Interviewer: How does a minibinder grip a surface where greasy side chains, charged groups and exposed backbone lie side by side? That is the problem posed by this site on a bacterial NIPSNAP domain-containing protein.

The target is: MITCYLKYVIDPYQLEAFEHYGKLWIPLVEKFGGQHHGYFLPSEGANNIAMAMFTFPSLAAYESYRQQSMSDPECIAAFKLAEDKKFILSYERSFLRPVFGDRDR

The starting binder is: SKRIEAAKEAIRKLRFYARVLERKGDMYMARFLRSLKNQLTREVRSGRVIKTVVRFIILDVDNLLFFSEDPAEIKALRVIRRALQKAADQ

The two are predicted to dock like this:
Amino acid sequence: MITCYLKYVIDPYQLEAFEHYGKLWIPLVEKFGGQHHGYFLPSEGANNIAMAMFTFPSLAAYESYRQQSMSDPECIAAFKLAEDKKFILSYERSFLRPVFGDRDR
Amino acid sequence: SKRIEAAKEAIRKLRFYARVLERKGDMYMARFLRSLKNQLTREVRSGRVIKTVVRFIILDVDNLLFFSEDPAEIKALRVIRRALQKAADQ
């Protein structure tokens, strides 16, 4: 399993637009086989840093998701929102090995 | 290595266009391209350029191309994309 970690520098005057963007992407990532762990927006402290994390079975599955997103109308609309509003000023993407707690399941 | 040399060429093109945009006052697009440049620079400095990382950067460039309506921007992004593709193909 592989976790994609995104750290965003965002326009602090467009937090509502970024929140809407995150709400769009949670089900879209899940549509293509990912488990989304949520978007985390500024609350206290710095007002311009946000984070998102989601997990795929493999890096190949993540790549397949990315390729499919380029032709999916809902993903295209979400990308256009970010392109039009310009609330993402920069980002860093990292791929992490997840460690989850053990639950009796 | 051939992929590292191709990646250095892509870095040069990313940096060059980012500077052109900064001189024109388009700080949003310049900052975005510098983010891509920094990701690729990290790979080169590690001595290992991973093909899949280059492909993810190509996908980010393709997103920009999909929405661009400026012919000069399209030309510059296509030059950048070609250099990235060459690195990915090594």

Designer: It has to cover the nonpolar patches without stranding polar groups, here using its second and third helices. All structures and binding effects we discuss are model predictions, not experimental findings. Each round compares one binder mutation with the incumbent, the best design so far.

Interviewer: What would you expect from glutamine 39 to glutamate?

Designer: Expect much stronger binding. In helix 2, Gln39 only grazes the target's Tyr91 and Arg93. Glutamate, similar in size but negative, forms a salt bridge with Arg93, which probably drives the gain. The binder's Ser35 also picks up contacts with target Tyr91, and its Arg42 with target Glu92. This becomes the incumbent.

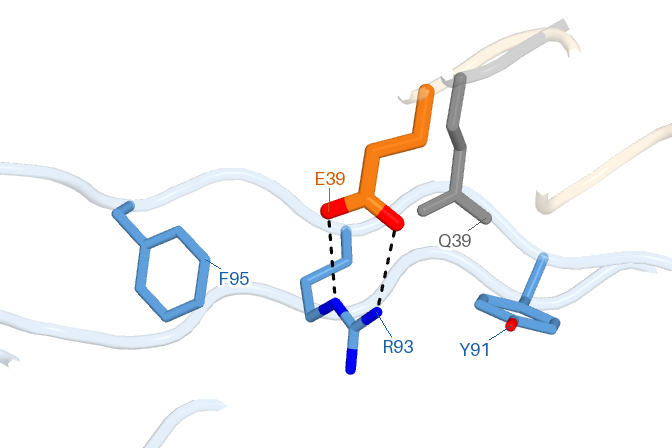
Glutamine 39 (old, gray) to glutamate (new, orange), with target Tyr91, Arg93 and Phe95 in blue. Here and below, any dashes link polar atoms that lie close in one sampled model; the description keeps to bonds found in a majority of the models.

Interviewer: Does aspartate 60 to arginine make it a weaker binder?

Designer: Yes, far weaker in the prediction. Asp60, in helix 3, forms salt bridges with target Arg66 and Arg93 and a hydrogen bond with target Tyr91. Arginine presumably brings repulsion to that positive spot, and no reliable bound arrangement emerges. Asp60 stays.

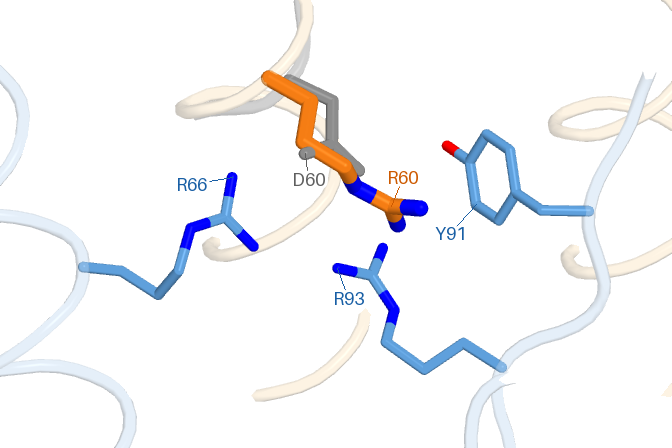
Aspartate 60 to arginine, overlaid on the earlier pose, with target Arg66, Tyr91 and Arg93.

Interviewer: Is binding impaired by tyrosine 28 to phenylalanine?

Designer: Yes, predicted binding is impaired. Both rings rest against target Lys86 from helix 2, but phenylalanine loses the hydrogen bond to the backbone of target Ala82. The position may prefer a side chain with a polar tip. Tyr28 stays.

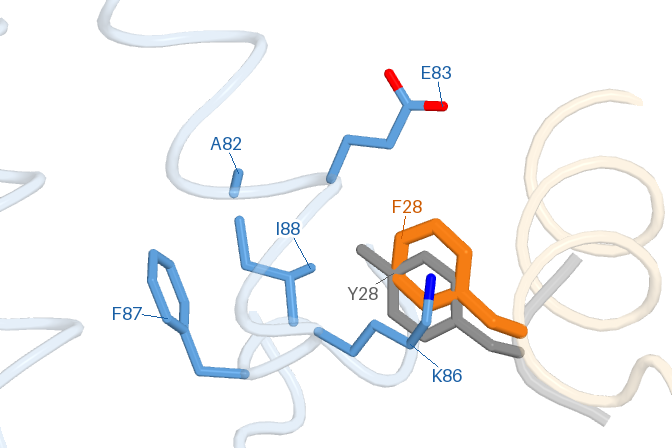
Tyrosine 28 to phenylalanine, with target Ala82, Lys86 and their neighbours.

Interviewer: What should we expect from serine 35 to valine?

Designer: Expect stronger binding. Ser35, in helix 2, touches target Tyr91 and hydrogen-bonds to its backbone. Valine gives up that bond but sits against both Ser90 and Tyr91 on the target's strand, so the added nonpolar contact seems to outweigh the loss. Val35 is carried forward.

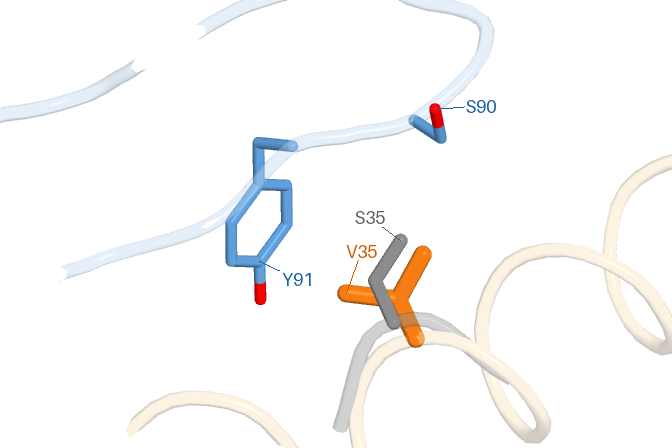
Serine 35 to valine, with target Ser90 and Tyr91.

Interviewer: Does tyrosine 28 to aspartate weaken binding?

Designer: Yes, modelled binding is much weaker. In this incumbent, Tyr28 lies against target Glu83 and Lys86. Aspartate gains a salt bridge to Lys86 but loses contact with Glu83, whose like charge may repel it. The incumbent stands.

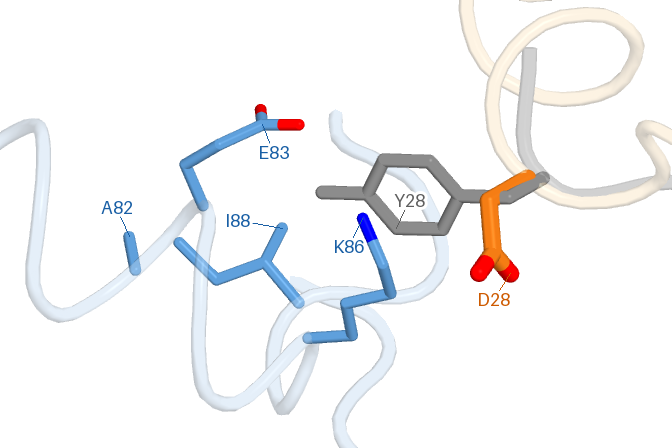
Tyrosine 28 to aspartate, with target Ala82, Glu83, Lys86 and Ile88.

Interviewer: Is binding impaired by isoleucine 50 to leucine?

Designer: No, it's predicted to be preserved. Neither residue makes lasting contact with the target from this loop position. Ile50 remains.

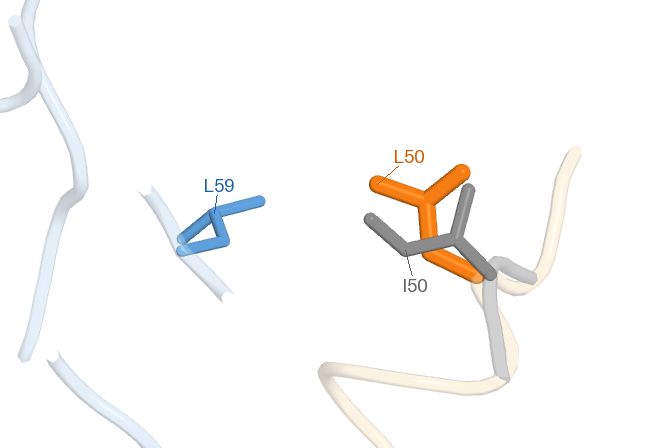
Isoleucine 50 to leucine, with target Leu59.

Interviewer: What would you expect from aspartate 60 to tyrosine?

Designer: Expect far weaker binding. The variant cannot be placed on the target with confidence. A bulky, neutral ring probably cannot replace a compact carboxylate paired with target Arg66 and Arg93. Asp60 is kept.

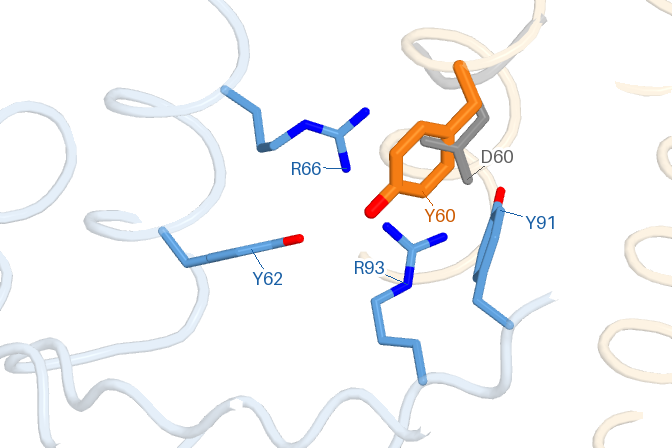
Aspartate 60 to tyrosine, overlaid on the earlier pose, with target Tyr62, Arg66, Tyr91 and Arg93.

Interviewer: Does phenylalanine 67 to glutamine make a weaker binder?

Designer: Yes, a much weaker one by prediction. From helix 3, Phe67 spreads across the target's helical residues Ile76, Phe79, Lys80 and Glu83. Glutamine reaches only Phe79 and Glu83, and a polar amide likely covers that patch poorly. Phe67 stays.

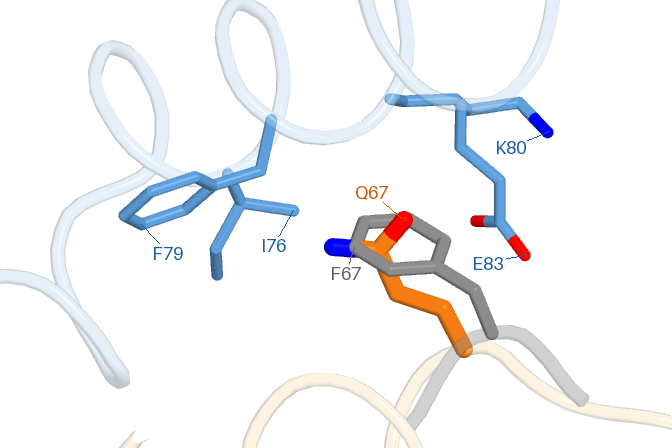
Phenylalanine 67 to glutamine, with target Ile76, Phe79, Lys80 and Glu83.

Interviewer: Is binding impaired by arginine 31 to valine?

Designer: Yes, computed binding falls sharply. Arg31, in helix 2, leans on target Leu89 and hydrogen-bonds to its backbone, while valine merely brushes target Leu89 and Ser90. Lost contact need not be the cause, since valine branches close to the backbone and may fit this helical position badly. Arg31 stays.

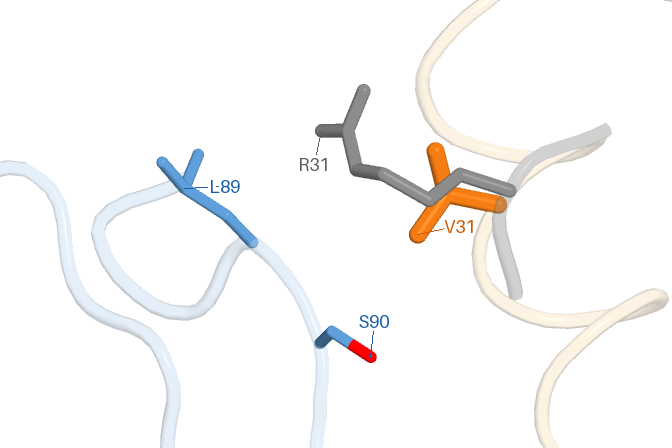
Arginine 31 to valine, with target Leu89 and Ser90.

Interviewer: What about aspartate 60 to arginine, now with Val35 in the binder?

Designer: Again, expect much weaker binding. No dependable placement appears, and Val35 presumably cannot offset a positive charge facing target Arg66 and Arg93. The incumbent holds.

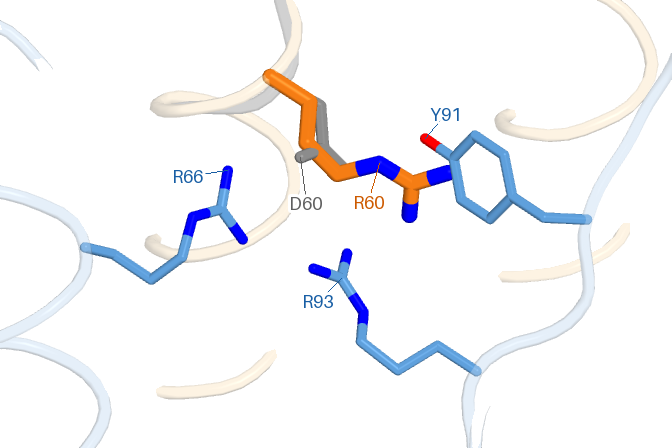
Aspartate 60 to arginine, superimposed on the earlier pose, with target Arg66, Tyr91 and Arg93.

Interviewer: Does phenylalanine 56 to isoleucine weaken binding?

Designer: No, predicted binding is far stronger. Both residues nestle from helix 3 against target Leu59, Tyr62, Glu63 and Phe95. The binder's Thr52 now reaches target Leu59 and Glu63, though its Asp60 loses the hydrogen bond to target Tyr91. The smaller hydrophobic side chain may let the helix seat better. Ile56 joins the incumbent.

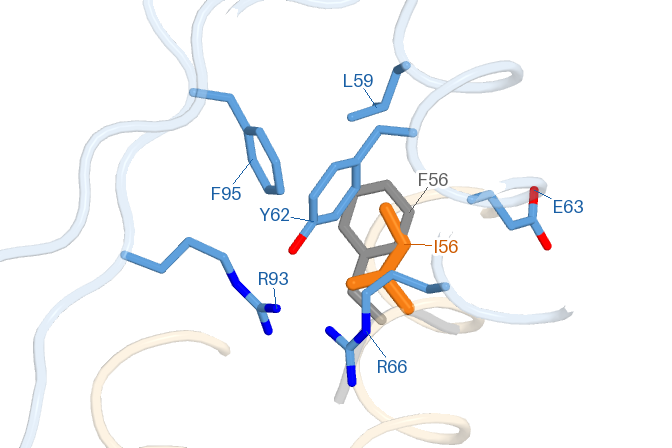
Phenylalanine 56 to isoleucine, with target residues including Leu59, Tyr62, Glu63 and Phe95.

Interviewer: Is binding impaired by valine 53 to leucine?

Designer: No, modelled binding is about the same. Val53, in helix 3, skims target Leu59, whereas the longer leucine meets target Phe95. That contact brings no evident benefit, so Val53 remains.

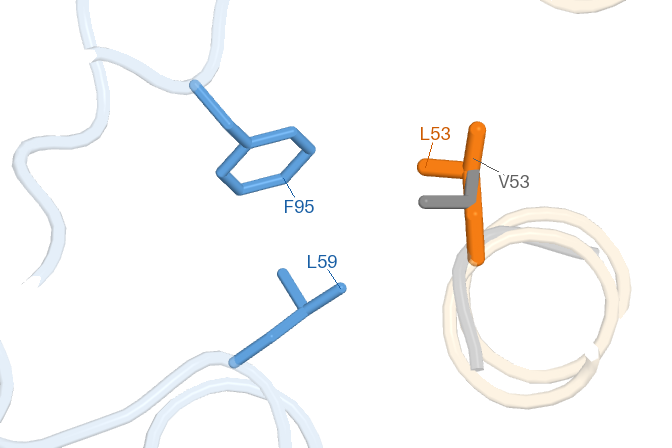
Valine 53 to leucine, with target Leu59 and Phe95.

Interviewer: What would you expect from tyrosine 28 to glutamine?

Designer: Expect roughly unchanged binding. Glutamine gives up tyrosine's packing against target Glu83 and Lys86 and hardly reaches target Ile88, so contacts don't explain it. Perhaps a neutral polar group suits this position better than phenylalanine or aspartate, though those rounds had different incumbents. Tyr28 stays.

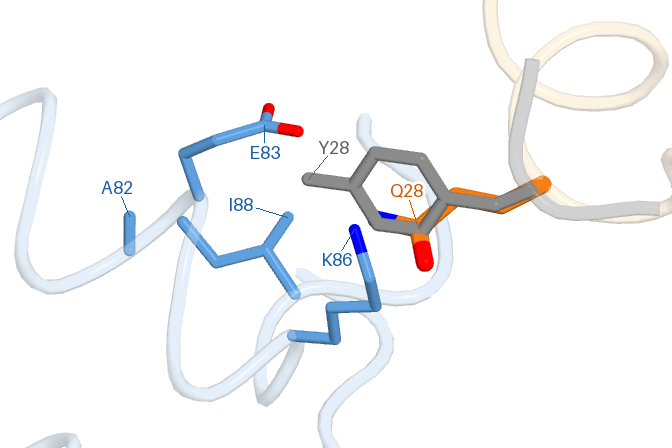
Tyrosine 28 to glutamine, with target Ala82, Glu83, Lys86 and Ile88.

Interviewer: Does leucine 36 to phenylalanine make a weaker binder?

Designer: No, predicted binding is essentially unchanged. Either residue only grazes target Tyr91 from helix 2. The binder's Glu39 and Phe66 lose their packing against target Arg93 and Ile76 respectively, without apparent cost. Leu36 is kept.

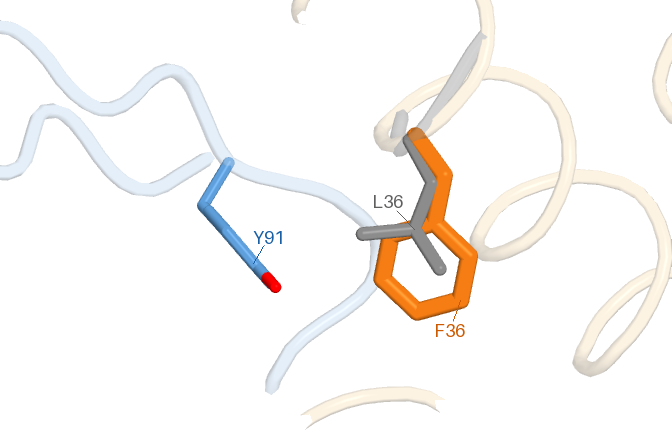
Leucine 36 to phenylalanine, with target Tyr91.

Interviewer: Is binding impaired by arginine 31 to alanine?

Designer: No, it's preserved in the prediction. Alanine loses the hydrogen bond to the backbone of target Leu89 and scarcely meets that residue, so arginine's contacts look dispensable. Alanine suits helices, which suggests valine's trouble is its shape, although the incumbent has changed since that round. Arg31 remains.

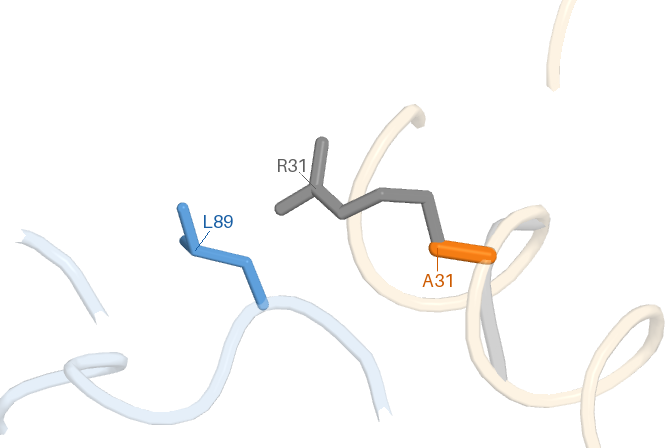
Arginine 31 to alanine, with target Leu89.

Interviewer: What should we expect from aspartate 60 to alanine?

Designer: Expect far weaker binding. The salt bridges to target Arg66 and Arg93 vanish, and the binder docks differently, with Ala60 faintly touching target Gly33 and Pro57. Alanine adds neither bulk nor positive charge, pointing to the missing carboxylate as the problem all these replacements share. Asp60 stays.

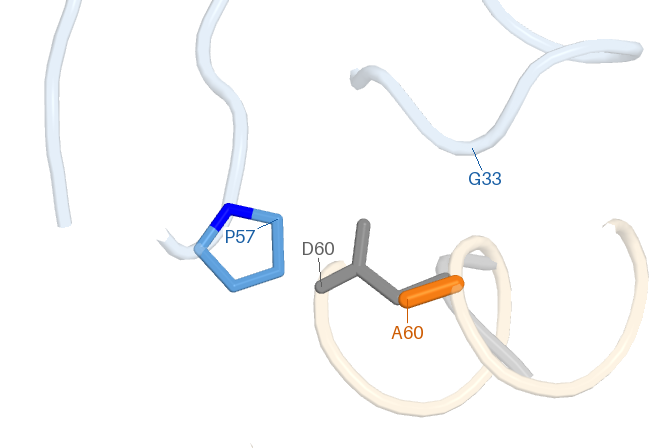
Aspartate 60 to alanine, with the old binder overlaid on the new pose beside target Gly33 and Pro57.

Interviewer: Which design is best overall?

Designer: The one combining glutamine 39 to glutamate, serine 35 to valine and phenylalanine 56 to isoleucine. It is predicted to bind far better than the start, with a confidently modelled interface.

Its sequence is: SKRIEAAKEAIRKLRFYARVLERKGDMYMARFLRVLKNELTREVRSGRVIKTVVRIIILDVDNLLFFSEDPAEIKALRVIRRALQKAADQ

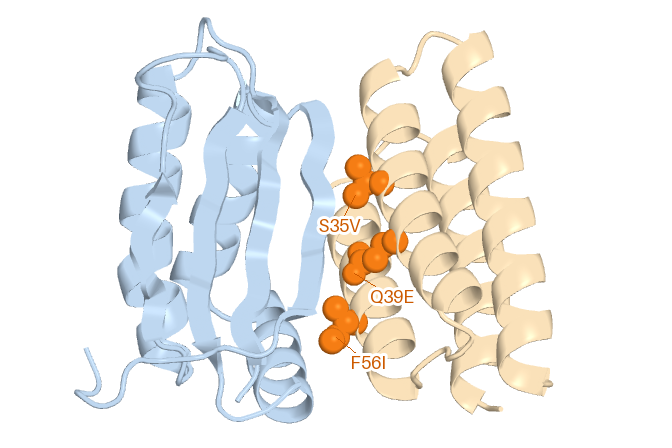
The final complex, with the target pale blue, the binder pale orange and side chains that differ from the start as orange spheres.

Interviewer: So what does this target want from a binder?

Designer: The predictions favor acidic side chains facing its arginines: binder Asp60 against target Arg66 and Arg93, and binder Glu39 against that same Arg93. They favor compact hydrophobic residues at binder positions 35 and 56, and a broad nonpolar ring at 67 over the target helix bearing Phe79.

Elsewhere on the binder, position 28 accepts tyrosine or glutamine, position 31 accepts arginine or alanine, and the hydrophobic swaps at 36, 50 and 53 matter little. The predictions argue against phenylalanine or aspartate at 28, valine at 31, glutamine at 67, and removing the negative charge at 60.